The target is the putative ribosomal N-acetyltransferase YdaF from Hyphomicrobiales.

Target sequence: MGRHHLPFFRFKPGEDLTMQRDLQRESQSRLSRERLRPDQQRRDCPVLLSQRLVLRAPHEDDIDAIAHLANNEKIATMVSRMPHPYTATDAANFVERTKEGAIGNCVYAITKADNGAFLGCCGIENIPYEENIVEIGYWLGEPYWGHGYTTEAVQVLIDMIFRTRNEVDHVDARCRVVNERSRRVLHKCGFQFQGPGMVQSLAVGSSVSVEWYRLDRRNWMSLKSWGGQR

Starting minibinder: MSLSEFQRKVAEELARRILEIGLNLEALREILAKRGFTLEDIEELEADLIEEDEIYLEVTIYFKDGSKIVARIRVYIAEPR

This is the structural model for those sequences.
């Protein structure tokens, strides 16, 4: 297997831009992290790149944007774990918790590739004792609705799941019965309705009615196969 | 179905976005400080897209004392439409 090297970025203090570099032979990513043994890296969370988006782990620089966008009842009442009002402290706690996730859980900031604007979040959560099922969740800031960003993010997320996690047979998602925007995203991504349910909503302060959706690996493979007809 | 040209274009955008937007100078200062360095210690920072069995963004920081730090971030690139 050949190694391809593509110059990407060069920074020198006091200079504008340079693409000059040589491939370094010694490359131990994550060497400073002892848990990054080869057999444990199979479930790490890659950065996801799509046509317009970069999905990457949230970090401290995102806190203000998260707090600003998530402090919106139209969003908070549709995301069960989101309180309202949503504060900078809530955002800081959220970012800190993303560092503590179980192996295989991934939390992503959804960002614009061309200017880095923070648009929202999405993520993967493993179901305890159910290795073949993961659940996804997502939210997008209201100024960025109506441009297909959520669908694009969810599509690259489910593709990454199925292509890199061979044990996963089902990707599940839930949305409130009244959440037409989320339902539409799920349908566009090939999810199928499974049944009703209830979840506790922090912002609403009670249980709310939801719908369960599922995308099976076989259906996902069929969609990719016919979309890429040879 | 070559990924190299697609990957290069996306990788160029990723490097600019990650280093300008996700790792501004203050964040880079903090990351360096955790490893005992300051921005003034840096001779050069490079990021390369490496294609092996998986795709990585490899970031190399060369320090003025001759030492370096290398890190790899695994990347998944969406398939072309």
């Amino acid at each position: 297997m050949g190694r391809h090297h593509l110059p990407f970025f060069r920074f020198k203090p006091g200079e504008d831009l340079t693409m000059q570099r040589d491939l370094q032979r010694e490359s131990q990513s994550r060497l400073s992290r002892e848990r990054l043994r080869p057999d444990q890296q199979r479930r790490d969370c890659p950065v996801l790149l799509s046509q317009r988006l970069v999905l990457r782990a949230p970090h401290e620089d995102d806190i203000d944007a998260i707090a600003h966008l998530a402090n919106n009842e139209k969003i908070a009442t549709m995301v069960s774990r989101m309180p309202h009002p949503y504060t900078a402290t809530d955002a800081a706690n959220f970012v800190e918790r993303t560092k503590e996730g179980a192996i295989g859980n991934c939390v992503y900031a959804i960002t614009k590739a061309d200017n880095g604007a923070f648009l929202g979040c999405c993520g993967i959560e493993n179901i305890p004792y159910e290795e073949n099922i993961v659940e996804i969740g997502y939210w997008l800031g209201e100024p960025y609705w109506g441009h297909g960003y959520t669908t694009e993010a969810v599509q690259v997320l489910i593709d990454m799941i199925f292509r890199t996690r061979n044990e996963v047979d089902h990707v599940d998602a839930r949305c409130r019965v009244v959440n037409e925007r989320s339902r539409r995203v799920l349908h566009k991504c090939g999810f199928q309705f499974q049944g009703p349910g209830m979840v506790q909503s922090l912002a609403v302060g009670s249980s709310v009615s939801v719908e369960w959706y599922r995308l099976d690996r076989r259906n996902w493979m069929s969609l990719k196969s016919w979309g890429g007809q040879r | 179905m070559s990924l190299s040209e697609f990957q290069r274009k996306v990788a160029e955008e990723l490097a600019r976005r990650i280093l300008e937007i996700g790792l501004n100078l203050e964040a880079l200062r903090e990351i360096l400080a955790k490893r005992g360095f300051t921005l003034e210690d840096i001779e050069e920072l490079e990021a390369d897209l490496i294609e092996e069995d998986e795709i990585y963004l490899e970031v190399t920081i060369y320090f003025k004392d001759g030492s370096k730090i290398v890190a790899r971030i695994r990347v998944y690139i969406a398939e072309p439409r």

All the structures and binding changes below come from computational prediction, and none has been observed in an experiment.

## Mutant 1: A47V

A47 sits in the binder's first strand, where it forms backbone hydrogen bonds with target F8 and F9. In mutant A47V, predicted binding is enhanced, making this the best design so far.

The valine only grazes target P7 and F9, and the pose shifts. Binder E12 now rests against target L6, and binder R29 forms a salt bridge with target D61. Meanwhile, binder L45 and L57 lose contact with target F9 and F8, and binder R74 loses its salt bridge to target D44. Valine favors strands more than alanine does, so the gain may come from a steadier strand and the adjusted pose.

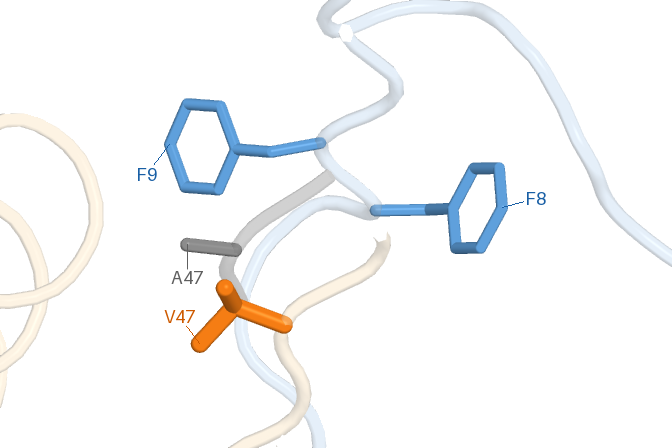
A47V beside target F8 and F9, with the old side chain in gray, the new one in orange and target residues in blue. Each close-up shows one of several predicted models, with close polar atoms joined by dashes; only those that persist from model to model count as bonds in the text.

## Mutant 2: R17V

R17, in the binder's first helix, lies against target A113 and hydrogen-bonds to its backbone. Set against the best design so far, the R17V variant is predicted to be inferior, so arginine stays.

Valine makes no lasting target contact. The binder shifts, picking up contacts with target H59 and R56, but its V10 and L14 come off target L49 and its E12 leaves target L6. Valine is probably too short to reach the A113 loop, and its side chain cannot donate a hydrogen bond.

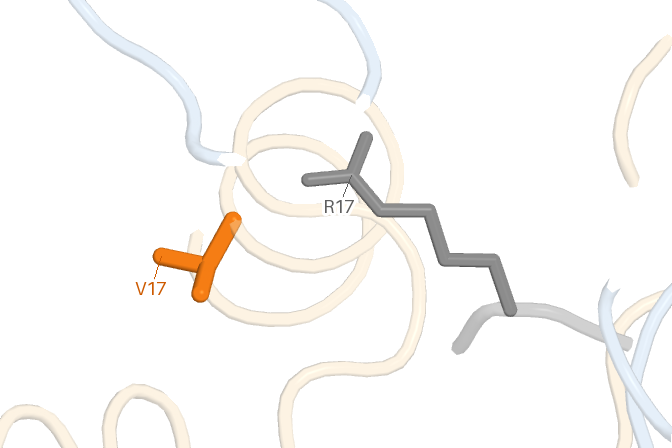
R17V, with the old binder overlaid on the new pose and no target residue near enough to draw.

## Mutant 3: L49Y and P80F

Binder L49, in the first strand, rests on target L6, while P80 near the C-terminus has no stable partner. With L49Y and P80F, the binder's predicted hold loosens, and neither swap is kept.

The binder adopts a different pose. Y49 makes a backbone hydrogen bond with target L6, lies against S27, Q28 and L31, and hydrogen-bonds to Q28. Binder F80 meets target Q51. The larger rings may not suit the earlier arrangement, though their effects cannot be separated. New contacts in another pose need not add up to a better interface.

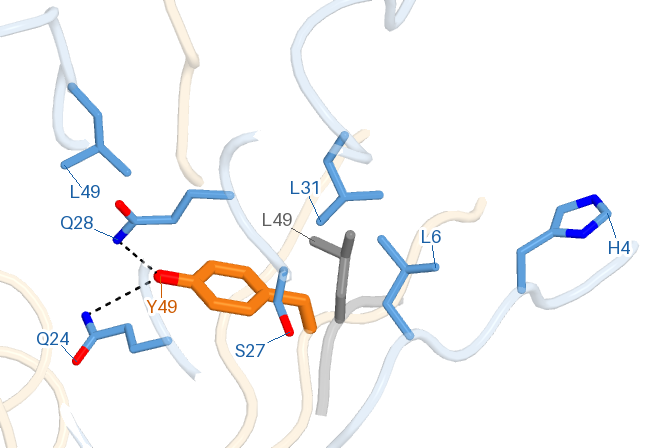
L49Y among target H4, L6, Q24, S27, Q28, L31 and L49.

## Mutant 4: E26K and R29L

Both positions are in the binder's second helix. E26 brushes target H59, while R29 leans on H59 and forms the salt bridge with D61. If we introduce E26K and R29L, the predicted result is probably looser binding, and we leave both behind.

Neither new residue keeps a target contact, the pose shifts, and binder E12 leaves target L6. Leucine cannot pair with an aspartate, so the missing salt bridge is a plausible cause, although E26K may contribute.

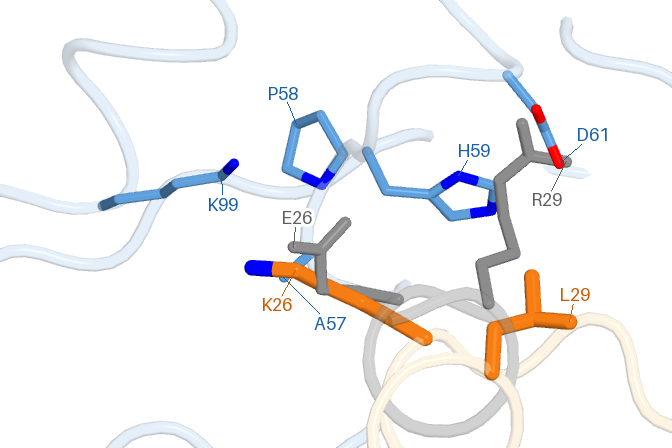
E26K and R29L near target A57, P58, H59, D61 and K99.

## Mutant 5: L19P

L19, in the binder's first helix, nestles against target F9 and F11. Mutant L19P shows diminished binding in the prediction and is dropped.

Proline has no consistent contact with the target. In the shifted pose, binder I18 reaches target F9 and binder R72 makes a backbone hydrogen bond with target L36, but binder V10 loses target L49. The likely cost is the loss of leucine's hydrophobic cover over two aromatic rings. Proline may also distort the helix.

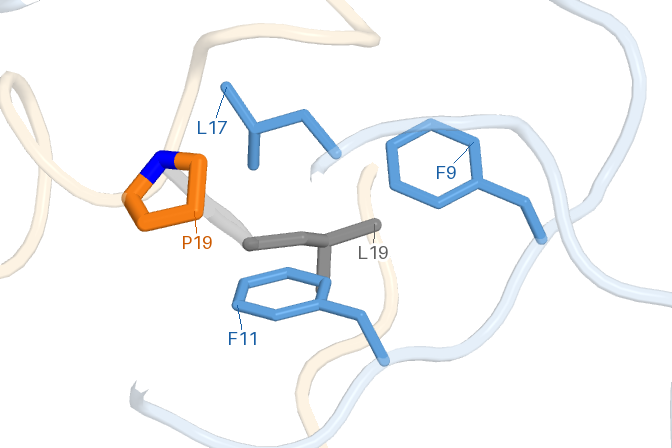
L19P with target F9, F11 and L17.

## Mutant 6: L19E

Here the same leucine, lying against target F9 and F11, becomes glutamate. Compared with the best design so far, the L19E variant has inferior predicted binding, so L19 remains.

E19 still touches target F9 but misses F11. The pose shifts, bringing binder I21 to target D114 and binder L45 to target F9, while binder V10 again loses target L49. Glutamate is comfortable in helices, so the two swaps together suggest that this position needs a hydrophobic side chain that reaches both rings.

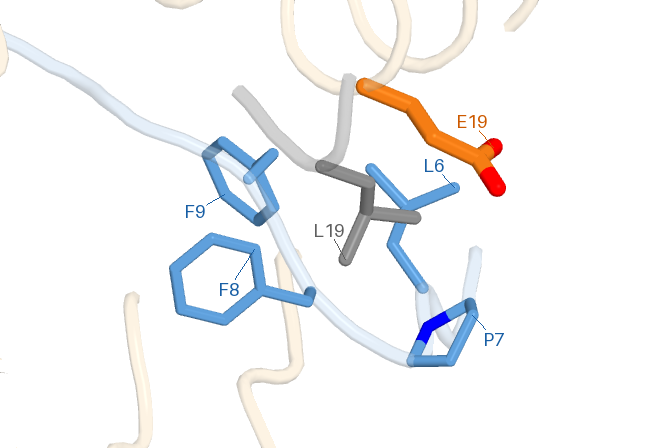
L19E near target L6, P7, F8 and F9, with the old binder overlaid on the new pose.

## Mutant 7: V10Y and R17E

In the binder's first helix, V10 sits on target L49, and R17 contacts target A113 and its backbone. With V10Y and R17E, the predicted hold loosens sharply, and the pair is discarded.

No reliable pose emerges, so there are no new contacts to interpret. Tyrosine may be too bulky for valine's place. Glutamate, like the valine tried at 17, cannot donate arginine's hydrogen bond, and it could also be repelled by target D114. Either swap, or both, could be responsible.

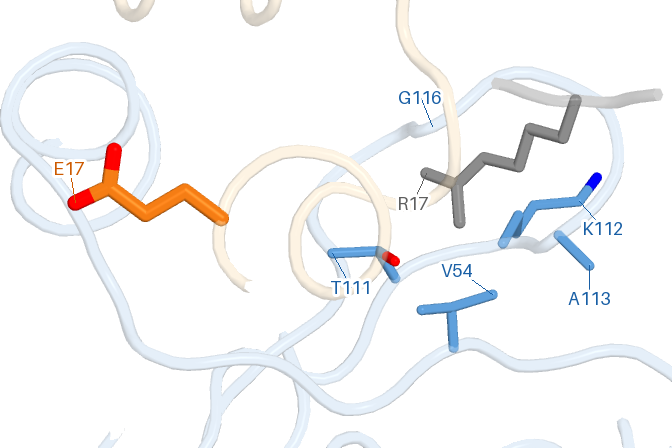
R17E near target V54, T111, K112, A113 and G116, with the variant overlaid on the earlier design's pose.

## Mutant 8: L23K and P80E

Neither L23, in the binder's first helix, nor P80 in its tail has a regular target contact. If we introduce L23K and P80E, we see tighter predicted binding. Both carry forward in the new best design so far.

K23 just reaches target H59, and E80 has no settled partner in this model. Binder R8 gains contact with target H4, while binder Y76 loses target L48. These small changes do not explain the gain. Charged side chains may simply suit these peripheral positions, but neither swap is tested alone.

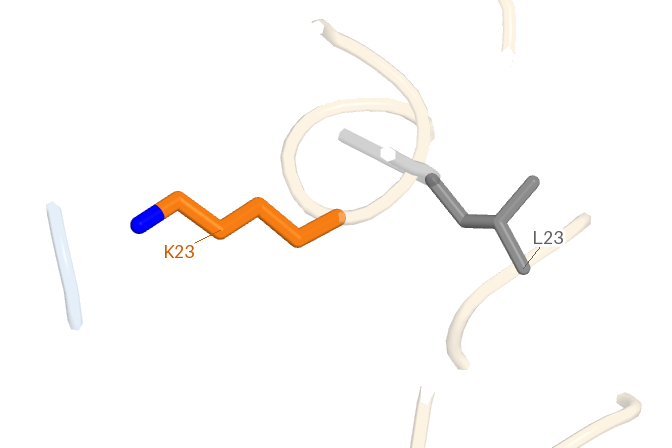
L23K, with the old binder overlaid on the new pose and no target residue within drawing range.

## Mutant 9: R8W, V10Q and R29K

Binder R8 touches and hydrogen-bonds to target H4, and V10 lies on target L49 and S50. Binder R29 contacts target H59 and pairs with D61. For mutant R8W/V10Q/R29K, computed binding is diminished, and the set is not adopted.

W8 lies against target H4 and L6. Q10 touches target S50 and Q51 but leaves L49, and K29 keeps the D61 salt bridge but loses H59. Despite some new packing by binder R17 and L19, binder R17 loses a hydrogen bond to the backbone of target D114, and binder L25 and V75 come off target V47 and L49. Poorer hydrophobic cover of that target strand is a reasonable suspect, though no single swap can be blamed.

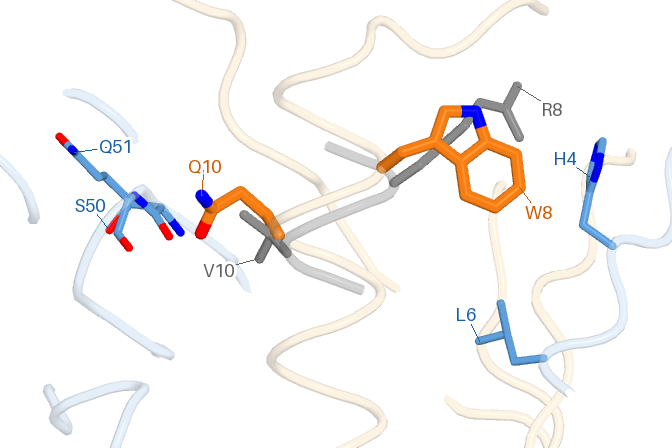
V10Q and R8W with target H4, L6, S50 and Q51, the old binder overlaid on the new pose.

## Mutant 10: Y76F

Y76, in the binder's third strand, makes backbone hydrogen bonds with target V47 and L49. Its ring lies against V156, D159, M160 and R163 on a target helix. The Y76F variant is predicted to be practically indistinguishable from the best design so far, and tyrosine is retained.

F76 preserves all these interactions and also touches target P46 and T164. The ring and backbone appear to do the work, with little help from the hydroxyl.

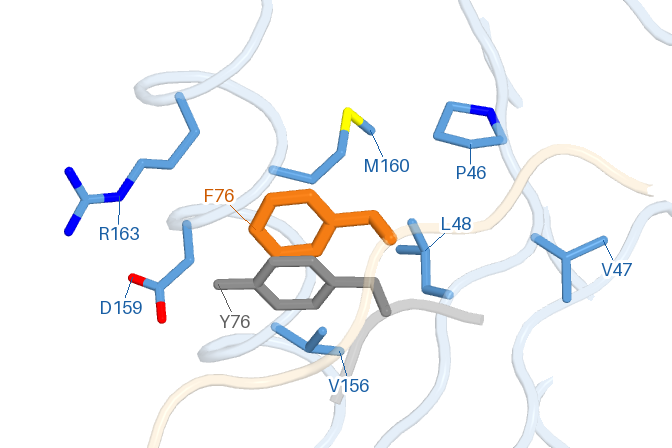
Y76F surrounded by target P46, V47, L48, V156, D159, M160 and R163.

## Mutant 11: R8W, A27E and E52F

Binder R8 contacts target H4, A27 in the second helix has no steady partner, and loop residue E52 touches target M1. With R8W, A27E and E52F, the predicted hold tightens, and all three join the best design so far.

W8 settles on target L6 and P7, E27 makes no persistent contact, and F52 skims target R33. Binder R16, L45 and Y76 gain contacts with target L17, P13 and P46 respectively, while binder E12 loses target P7. A broad indole suits a leucine and proline surface, so W8 may help. It also appears in mutant 9, however, and its own contribution is never isolated.

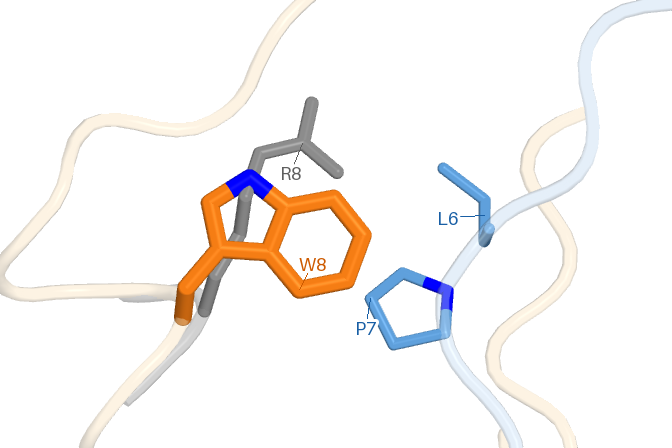
R8W beside target L6 and P7, with the old binder overlaid on the new pose.

## Mutant 12: L3F, K9R and V10L

Binder L3 and K9 have no lasting target contacts, while V10 rests on target L49 and S50. If we introduce L3F, K9R and V10L, the prediction is much looser binding, so none is kept.

F3 and R9 find no partners either. L10 keeps valine's contacts and adds target Q51, but the pose shifts. Binder Y76 regains target L48, while binder I21 loses target V54, binder L49 loses target L6, and binder R29 loses a salt bridge to target E60. The longer leucine may push the helix out of place. Every enlargement at 10 comes with worse predicted binding, though always alongside other swaps.

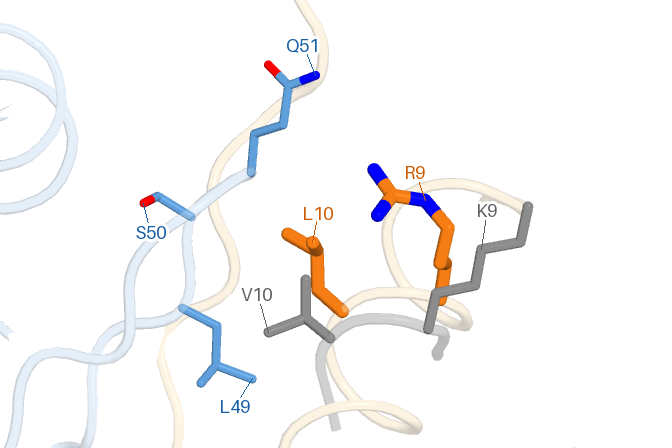
V10L and K9R with target L49, S50 and Q51.

## Mutant 13: R29E

Binder R29 now lies against target H59 and forms salt bridges with both E60 and D61. In mutant R29E, predicted binding is greatly diminished, and arginine stays.

E29 has no stable contact and the pose shifts, with binder Y76 picking up target L48. The swap removes the salt bridges and probably adds repulsion from the two acids. This single change gives the clearest evidence that the patch favors a positive partner, in keeping with the mutant carrying R29L.

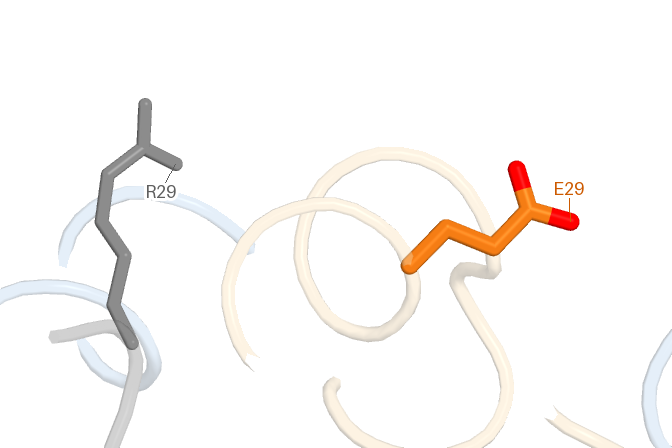
R29E, with the old binder overlaid on the new pose and no target residue close enough to show.

## Mutant 14: R16K and D48M

R16, in the binder's first helix, touches target L17, and D48 in its first strand touches target F8. Against the best design so far, the R16K/D48M variant is predicted to be far inferior and is set aside.

K16 keeps target L17 and adds F9, while M48 stays on F8. New contacts appear with target R56, Q41 and L36, but binder R29 loses its bridge to target E60 and binder L45 leaves target P13. Those losses may matter, although the contacts do not readily explain so large a drop.

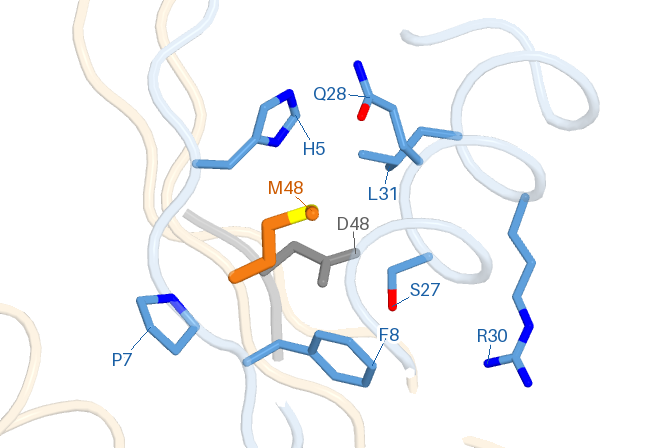
D48M near target H5, P7, F8, S27, Q28, R30 and L31.

## Mutant 15: E58R

E58, in the binder's second strand, has no steady contact with the target. With E58R, the predicted hold loosens greatly, and the swap is rejected.

R58 finds no partner either, but the pose shifts and binder W8 leaves target L6. Direct contacts at 58 offer no explanation. The charge reversal might disturb the binder's own sheet or be unfavorable near the target's many arginines.

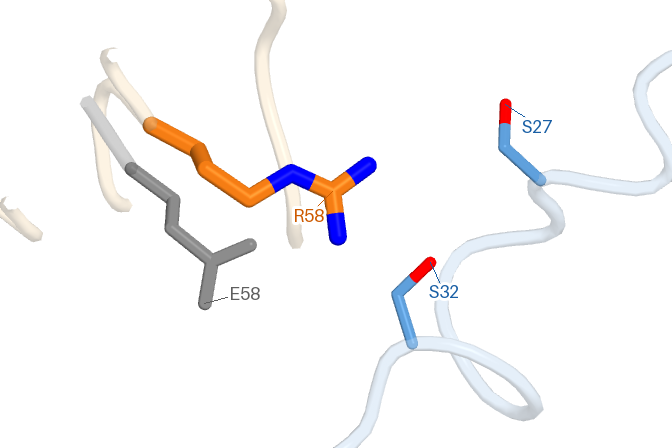
E58R with target S27 and S32.

## The resulting design and what the target favors

The overall best is mutant 11, which carries R8W, L23K, A27E, A47V, E52F and P80E. It has a confidently modelled interface and is predicted to bind far better than the starting design.

Final sequence: MSLSEFQWKVAEELARRILEIGKNLEELREILAKRGFTLEDIEELEVDLIEFDEIYLEVTIYFKDGSKIVARIRVYIAEER

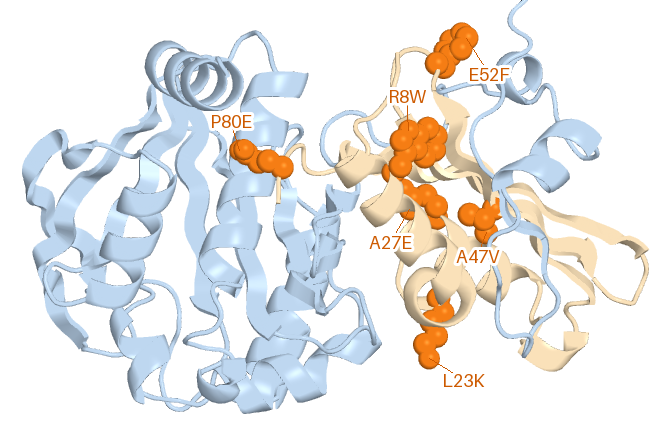
The whole final complex, with the target in pale blue, the binder in pale orange and side chains that differ from the start as orange spheres.

The predictions favor a binder that pairs with two target strands. Binder L45 and V47 make backbone hydrogen bonds with target F11 and F9, and valine is preferred to alanine at 47. Binder R74, Y76 and A78 pair with target V47 and L49. Position 76 accepts either tyrosine or phenylalanine against the target helix around M160.

Around those strands, the models favor hydrophobic side chains of fitting size. Binder L19 covers target F11 and P13, binder V10 and L14 cover target L49, and binder W8 and L49 meet target L6. At the polar edges, they favor arginine at 17 beside the target's A113–D114 loop and arginine at 29 against target H59, E60 and D61. In the final model, the binder's acidic tail also forms salt bridges, E79 with target R163 and K224, and E80 with K224.

The clearest things to avoid, by these predictions, are an acid at 29, proline or glutamate at 19, valine at 17, and arginine at 58 despite its lack of direct contact. Larger residues at 10 and 49, and the R16K/D48M pair, also look unfavorable, but that evidence comes only from combined swaps.